The antibody fragment studied here covers a largely helical patch on a thioredoxin family protein from Bacillaceae. The patch mixes exposed hydrophobic side chains with charged and polar ones, and extends onto neighbouring strands and loops.

Target sequence: MTLQEWELSEFQENVEGKKTFAYYLYTPMCGTCQVASKMLEVAKELTPDFIIGKSDLNFVPLLANRYEVESVPCLIIFEDGYPIDKIYAFRSVPDLLEKLNREKL

Starting heavy and light chains: VH: QVQLQESGAEVMKPGASVKISCKATGYTFTDYGIEWMKQRPGGGLEYIGEIDPHEGYPYYNEKFKGKATFTADTSSNTAYMQLSSLTSEDSAVYYCARPNLSDNYWGQGTTLTVSS VL: DIELTQSPATLSVTPGDSVSLSCRASQSVHKNLHWYQQKSHEPPRLLIKYASESLSGIPSRFSGSGSGTDFTLSINSVETEDFGMYFCGQWRGFKLTFGGGTKLEIK

A model of the two together, with the target as the first chain:
């Protein structure tokens, strides 16, 4: 039930495809990232068609700088390949589901 | 202090190739991409593409595929753009830039003149 | 691809005038629209990011507004150092697109 780890090229493919997706940035040394990851795994099971990818920030430092990621865990919501929301507070699975299903909001 | 220093102006004949350099100082070179732009006199800015120096991964605007080739040398913290098969349409100022919106940095520009 | 259309092409003003520059995107870019200033013989400088966020050190007379497809850069009381070219730009991943520019010149 793990989220798919993306390389830079996979991230770029989703952006160039003008897709709507969530992108999760974390590091292995981040304790709160483990909790956030578990919440996202549950959310993914409940919305299996929603695209969610992840990357270890240590392997994509240019994306952290490009999207101005201030800390981990960080979830960036993309709509049509544009960043539209950046979430640092992982409050609950229902809250995450609401954010993931905001395509028509 | 973040600085991007480009190589000096070039005058070239049609059909030649040129390599423009962009030396980065004041930051960790592999943490940011280096993007390249073209500006002809009186014209707007055109995006040529970007290189990720961490992986050496280039992205090219489709218009410039086959014209531009990007490389990066992490031992000298220098990005390069080679322009091939030069024509008068390639006469322009070329900028390198670091594409971070919070602290966007540009090189001083390299003027390329292609004349017969 | 996203096209950015700037108007007017040229805007002639007297120092002290207040002006608005327009940028229209062919598709919604949400708030992902950025404004650059380019003075003669200089590289562009980023003024406003994400439609309305001023960069550090940018004079308060510059402000941006808009979202979706219609964006405005406002300059309240133009100063002599403000003359030059103004571009809008947008990013989608690694794809950067610029508008054609608006020249702000002295009347």
């Amino acid at each position: 039930m793990t989220l798919q780890e993306w390389e830079l090229s996979e991230f770029q493919e989703n952006v160039e495809g003008k897709k709507t997706f969530a992108y999760y940035l974390y590091t292995p040394m981040c304790g709160t990232c483990q909790v956030a990851s578990k919440m996202l795994e549950v959310a993914k099971e409940l919305t299996p068609d929603f695209i969610i990818g992840k990357s270890d920030l240590n392997f994509v430092p240019l994306l952290a700088n490009r999207y101005e990621v201030e800390s981990v865990p960080c979830l960036i919501i993309f709509e049509d390949g544009y960043p539209i929301d950046k979430i640092y507070a992982f409050r609950s699975v229902p809250d995450l589901l609401e954010k993931l299903n905001r395509e028509k909001l | 202090q973040v600085q991007l220093q480009e190589s000096g102006a070039e005058v070239m004949k049609p059909g030649a190739s040129v390599k423009i350099s962009c030396k980065a100082t004041g930051y960790t070179f592999t943490d940011y991409g280096i993007e390249w732009m073209k500006q002809r006199p009186g014209g707007g800015l055109e995006y040529i593409g970007e290189i990720d120096p961490h992986e050496g991964y280039p992205y090219y605007n489709e218009k410039f595929k086959g014209k531009a080739t990007f490389t990066a040398d992490t031992s000298s913290n220098t990005a390069y753009m080679q322009l091939s098969s030069l024509t008068s349409e390639d006469s322009a100022v070329y900028y390198c830039a670091r594409p971070n919106l919070s602290d966007n940095y540009w090189g001083q520009g390299t003027t390329l003149t292609v004349s017969s | 691809d996203i096209e950015l259309t700037q108007s007017p092409a040229t805007l002639s003003v007297t120092p002290g005038d207040s002006v608005s520059l327009s940028c229209r995107a062919s598709q919604s870019v949400h708030k992902n629209l950025h404004w650059y200033q380019q003075k003669s013989h200089e590289p562009p400088r980023l003024l406003i990011k994400y439609a309305s966020e001023s960069l550090s050190g940018i004079p308060s007379r510059f402000s941006g507004s808009g979202s979706g497809t219609d964006f405005t850069l406002s300059i309240n009381s133009v100063e002599t150092e403000d003359f030059g070219m103004y571009f809008c730009g947008q990013w989608r991943g690694f794809k950067l697109t610029f508008g054609g520019g608006t020249k702000l010149e002295i009347k």

All structures and binding outcomes here come from computation, not experiment. Numbering runs sequentially along each chain, without an antibody numbering scheme.

At the start, light-chain Phe94 lies against target Leu8, Gln12, Leu62 and Arg66. Heavy-chain Glu50 forms a salt bridge with that arginine, and several light-chain residues surround target Tyr82. Each variant is compared with the parent, meaning the best design so far.

Replacing light-chain phenylalanine 94 with aspartate is predicted to be strongly deleterious. The model no longer places the antibody reliably. The ring had covered two target leucines, and a short, charged side chain probably loses that cover while being costly to bury.

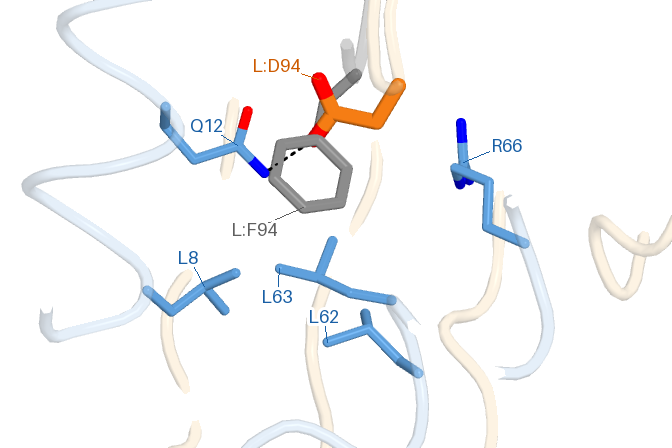
Light-chain phenylalanine 94 to aspartate beside target Leu8, Gln12, Leu62, Leu63 and Arg66, with the old side chain gray, the new one orange and the target blue. In every panel, a dashed line is a polar contact in that particular model; only those that persist from model to model count as bonds in the text.

Light-chain glutamate 53 to threonine is predicted to be neutral. Neither side chain makes lasting contact with the target from this CDR-L2 position, so the parent stays.

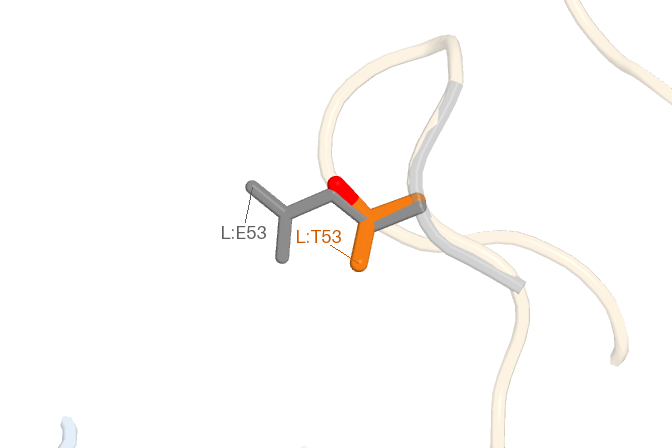
Light-chain glutamate 53 to threonine, with no target residue near enough to show.

Together, heavy-chain tyrosine 59 to serine, light-chain tyrosine 50 to glutamine and light-chain glycine 93 to proline are predicted to be strongly deleterious. The serine gains a hydrogen bond to target Gln12, while the glutamine gives up marginal contacts. Proline meets target Phe11, Val15 and Tyr67, but glycine's backbone hydrogen bond to target Arg66 disappears, and light-chain Phe94 shifts from target Leu62 toward Phe11. A distorted CDR-L3 is plausible, though no single replacement can be blamed.

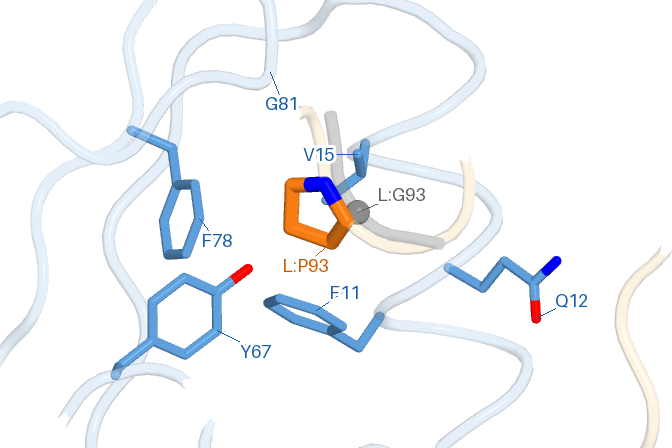
Light-chain glycine 93 to proline with target Phe11, Gln12, Val15, Tyr67, Phe78 and Gly81.

For heavy-chain glutamate 55 to serine, the predicted effect is beneficial. The glutamate has no stable contact and the serine only grazes target Leu8, so the gain seems indirect. Heavy-chain Tyr57 and Tyr59 settle against target Ser9 and Gln12, respectively, and light-chain Phe94 adds a backbone hydrogen bond to Gln12, although light-chain Asn32 loses its bond to target Pro83. A smaller, uncharged residue may let CDR-H2 sit closer to this acidic helix. This variant becomes the parent.

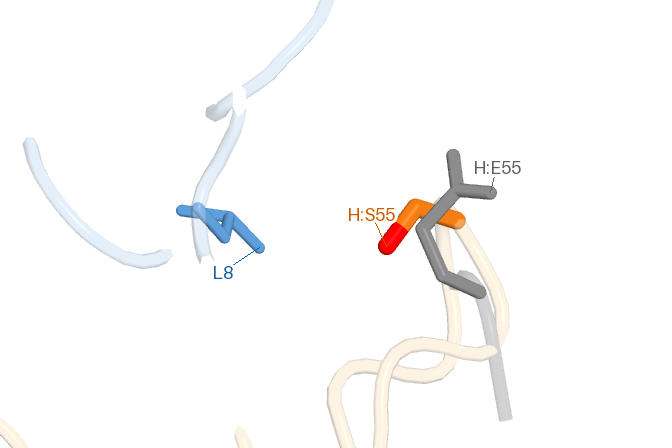
Heavy-chain glutamate 55 to serine near target Leu8.

Heavy-chain tyrosine 59 to aspartate is predicted to be deleterious. The tyrosine rests on target Gln12 and hydrogen-bonds to target Glu16. Aspartate loses both interactions and brings a like charge near Glu16. New contacts elsewhere, including a salt bridge from light-chain Lys95 to that glutamate, apparently fail to compensate.

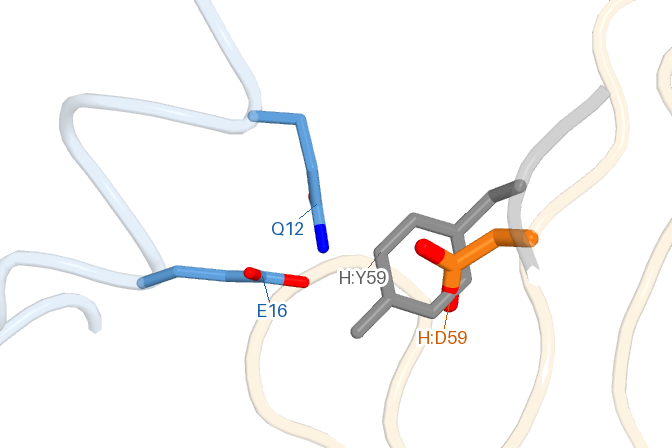
Heavy-chain tyrosine 59 to aspartate with target Gln12 and Glu16.

Changing heavy-chain aspartate 31 to asparagine is neutral in the prediction. Both residues hydrogen-bond to target Asn65 through their backbone, which probably makes the side-chain charge unimportant. The parent is retained.

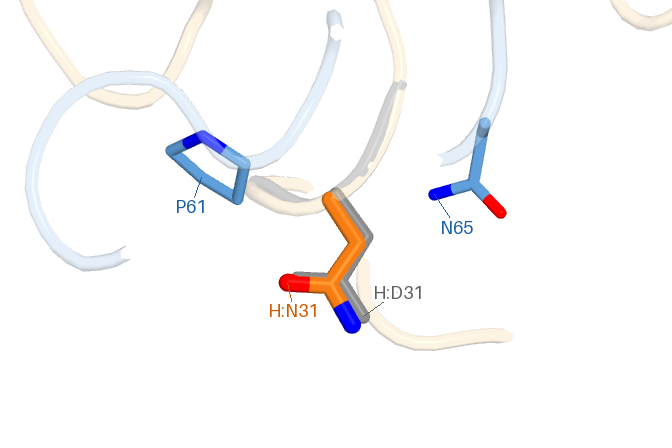
Heavy-chain aspartate 31 to asparagine beside target Pro61 and Asn65.

Heavy-chain asparagine 104 to proline is also predicted to be neutral. This CDR-H3 position has no steady contact before or after. Nearby heavy-chain Asn100 gains a hydrogen bond to the backbone of target Asn65, but that brings no clear advantage over the parent.

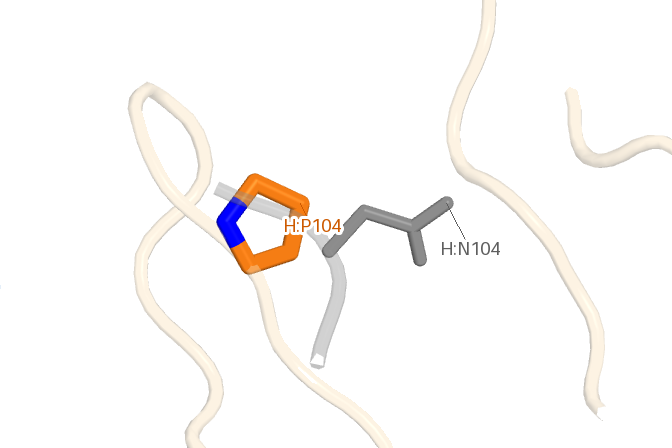
Heavy-chain asparagine 104 to proline, with no target residue within drawing range.

With light-chain lysine 95 to leucine, predicted binding is essentially unchanged. Either side chain only brushes target Gln12, and the loss of a hydrogen bond between heavy-chain Tyr32 and target Asn65 has little apparent cost. The replacement is not kept.

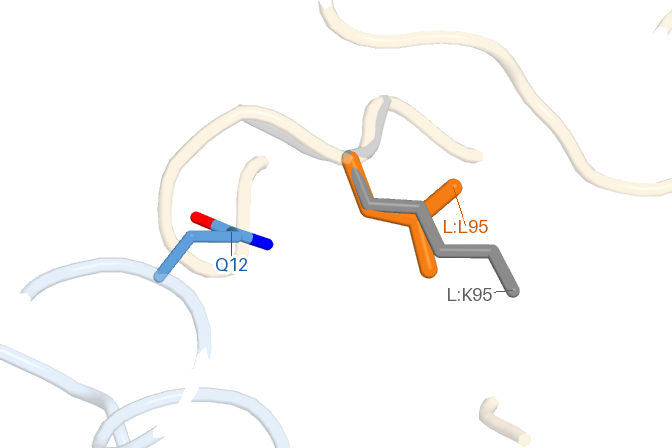
Light-chain lysine 95 to leucine near target Gln12.

Combining heavy-chain aspartate 52 to alanine, heavy-chain asparagine 100 to tyrosine and light-chain phenylalanine 94 to tryptophan is predicted to be strongly deleterious. No dependable binding arrangement emerges. In the parent, heavy-chain Asp52 contacts target Leu8 and Leu62, Asn100 skims target Asn65, and light-chain Phe94 fits among target Leu8, Leu62 and Leu63. Tryptophan may be too bulky for that space, but the other replacements could also be responsible.

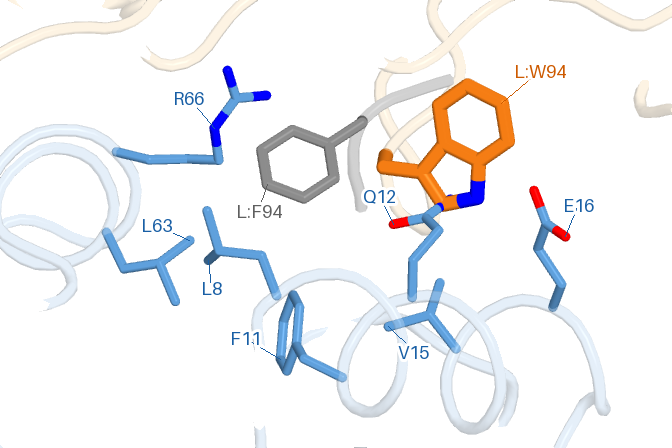
Light-chain phenylalanine 94 to tryptophan, overlaid on the parent's pose, with target Leu8, Phe11, Gln12, Val15, Glu16, Leu63 and Arg66.

A variant with heavy-chain glycine 33 to phenylalanine, light-chain glycine 93 to serine and light-chain phenylalanine 94 to glutamine is predicted to be strongly deleterious. The new ring reaches target Leu62 and Arg66, the serine bonds to the backbone of target Val15 instead of Arg66, and the glutamine bonds to target Gln12 and Arg66. However, position 94 abandons all three leucines, and heavy-chain Asp52 loses target Leu8. The new polar contacts seem a poor exchange for hydrophobic burial, though the individual effects cannot be separated.

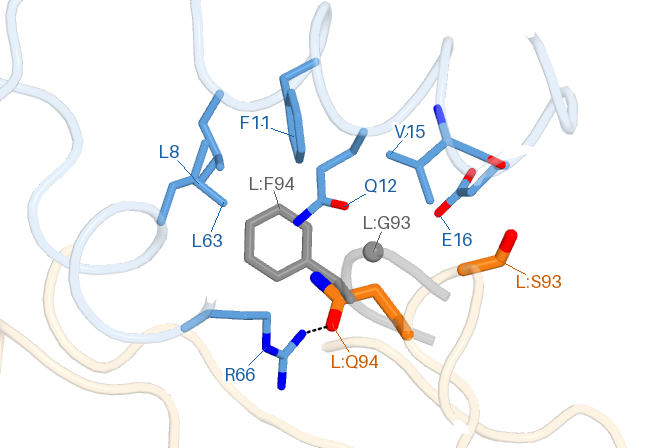
Light-chain phenylalanine 94 to glutamine and glycine 93 to serine, with target Leu8, Phe11, Gln12, Val15, Glu16, Leu63 and Arg66.

The combination of heavy-chain aspartate 31 to asparagine, heavy-chain proline 58 to threonine and light-chain tryptophan 91 to glutamate is predicted to be beneficial. Position 31 keeps its backbone bond, and position 58 remains without steady contact. The tryptophan, only loosely touching target Arg66 and Tyr82 in the parent, gives way to a glutamate that forms a salt bridge with Arg66. This charge pairing is the likeliest explanation, since the asparagine was neutral alone, but it is not tested separately from the threonine. All three replacements pass into the new parent.

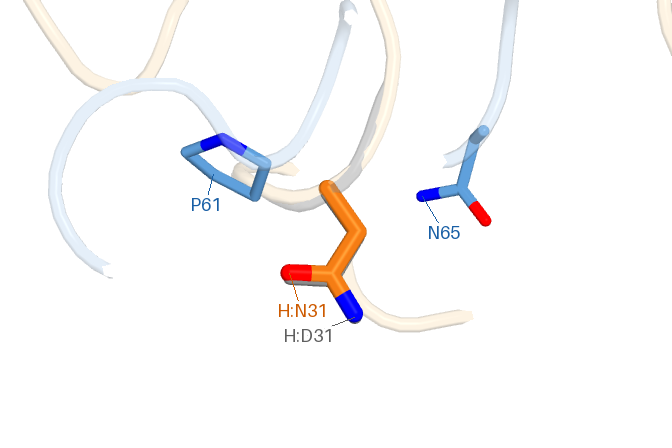
Heavy-chain aspartate 31 to asparagine with target Pro61 and Asn65.

Three heavy-chain replacements, tyrosine 32 to serine, glycine 33 to alanine and tyrosine 57 to arginine, are jointly predicted to be strongly deleterious. The antibody's placement becomes uncertain. The parent's Tyr32 lies against target Asn65 and its Tyr57 against target Leu8 and Ser9, so removing both rings may strip away support, while alanine adds bulk near target Leu62.

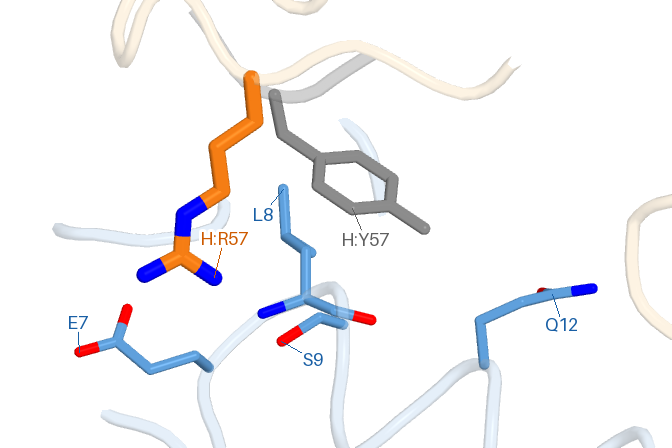
Heavy-chain tyrosine 57 to arginine, superimposed on the parent's pose, with target Glu7, Leu8, Ser9 and Gln12.

Heavy-chain glycine 33 to leucine, heavy-chain histidine 54 to asparagine and light-chain arginine 92 to valine together have a strongly deleterious predicted effect. Leucine makes fuller contact with target Leu62, but asparagine loses the histidine's contacts with target Phe59 and Pro61. Valine keeps contact with target Tyr82 yet cannot reproduce the arginine's hydrogen bonds to the target backbone at Val15 and Asp80. Heavy-chain Tyr59 also leaves target Gln12 and Glu16, suggesting a wider shift.

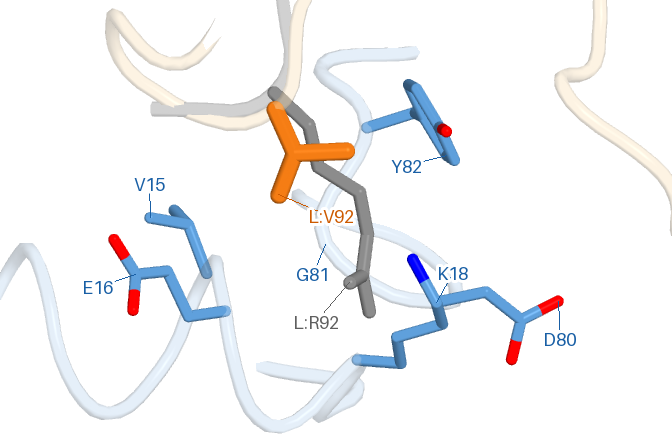
Light-chain arginine 92 to valine with target Val15, Glu16, Lys18, Asp80, Gly81 and Tyr82.

Making the heavy-chain replacements tyrosine 32 to threonine, glycine 33 to serine and glutamate 50 to isoleucine is predicted to be deleterious. Threonine adds a hydrogen bond to target Asn65 and serine contacts target Leu62, but isoleucine forfeits the salt bridge to target Arg66. Heavy-chain Glu35 takes over that pairing, perhaps softening the loss, while heavy-chain Pro99 leaves the arginine and light-chain Phe94 leaves target Leu8.

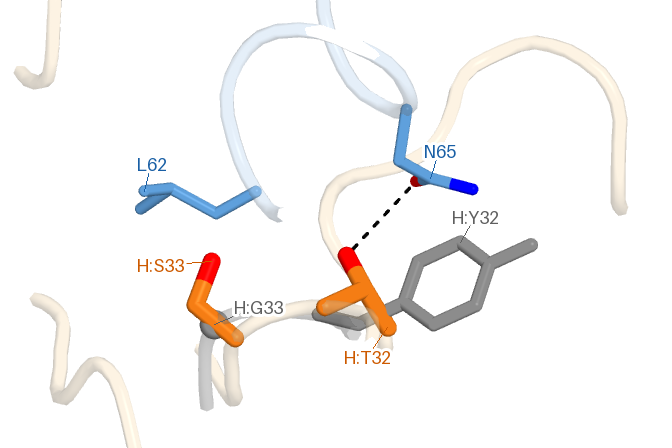
Heavy-chain tyrosine 32 to threonine and glycine 33 to serine, with target Leu62 and Asn65.

Light-chain arginine 92 to glycine is predicted to be neutral. The arginine's contacts with target Val15, Asp80, Gly81 and Tyr82 vanish, but glycine's backbone bonds to target Tyr67, and light-chain His30 and Asn32 bond to the target backbone at Glu79 and Pro83. These gains may offset the loss, which cautions against blaming the earlier valine variant on removing arginine alone. The parent stands.

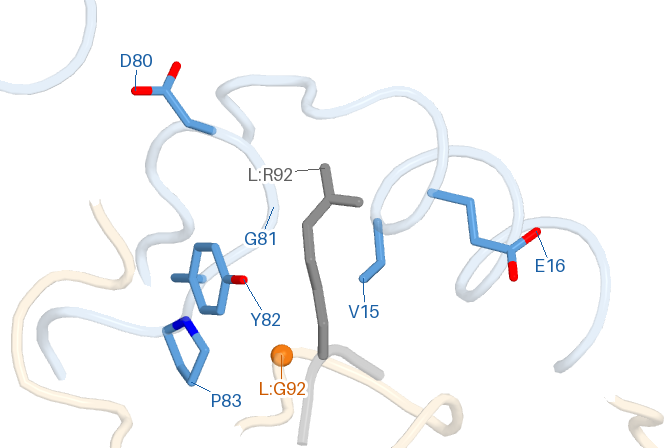
Light-chain arginine 92 to glycine with target Val15, Glu16, Asp80, Gly81, Tyr82 and Pro83.

The best design overall carries heavy-chain aspartate 31 to asparagine, glutamate 55 to serine and proline 58 to threonine, plus light-chain tryptophan 91 to glutamate. Its interface is modelled with confidence, and it is predicted to bind far better than the starting design.

Final heavy and light chains: VH: QVQLQESGAEVMKPGASVKISCKATGYTFTNYGIEWMKQRPGGGLEYIGEIDPHSGYTYYNEKFKGKATFTADTSSNTAYMQLSSLTSEDSAVYYCARPNLSDNYWGQGTTLTVSS VL: DIELTQSPATLSVTPGDSVSLSCRASQSVHKNLHWYQQKSHEPPRLLIKYASESLSGIPSRFSGSGSGTDFTLSINSVETEDFGMYFCGQERGFKLTFGGGTKLEIK

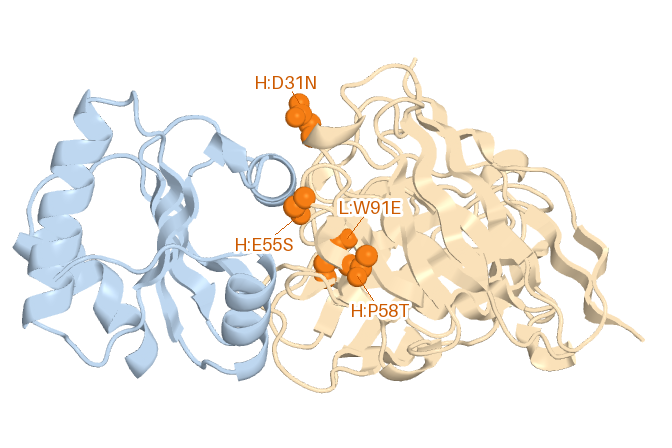
The whole final complex, with the target pale blue, the antibody pale orange and side chains that differ from the start as orange spheres.

For this target, the predictions favor phenylalanine at light-chain 94, covering target Leu8, Leu62 and Leu63, and acidic partners for target Arg66 at heavy-chain 50 and light-chain 91. They favor a small, uncharged residue at heavy-chain 55 and a tyrosine at heavy-chain 59 that reaches target Gln12 and Glu16. The best design also keeps the light-chain contacts around target Tyr82, along with rings at heavy-chain 32, 54 and 57 and glycines at heavy-chain 33 and light-chain 93. Replacing those rings or glycines is always unfavorable here, though only tested in combinations. The clearest things to avoid are a charge among the target's leucines and a negative charge beside its Glu16.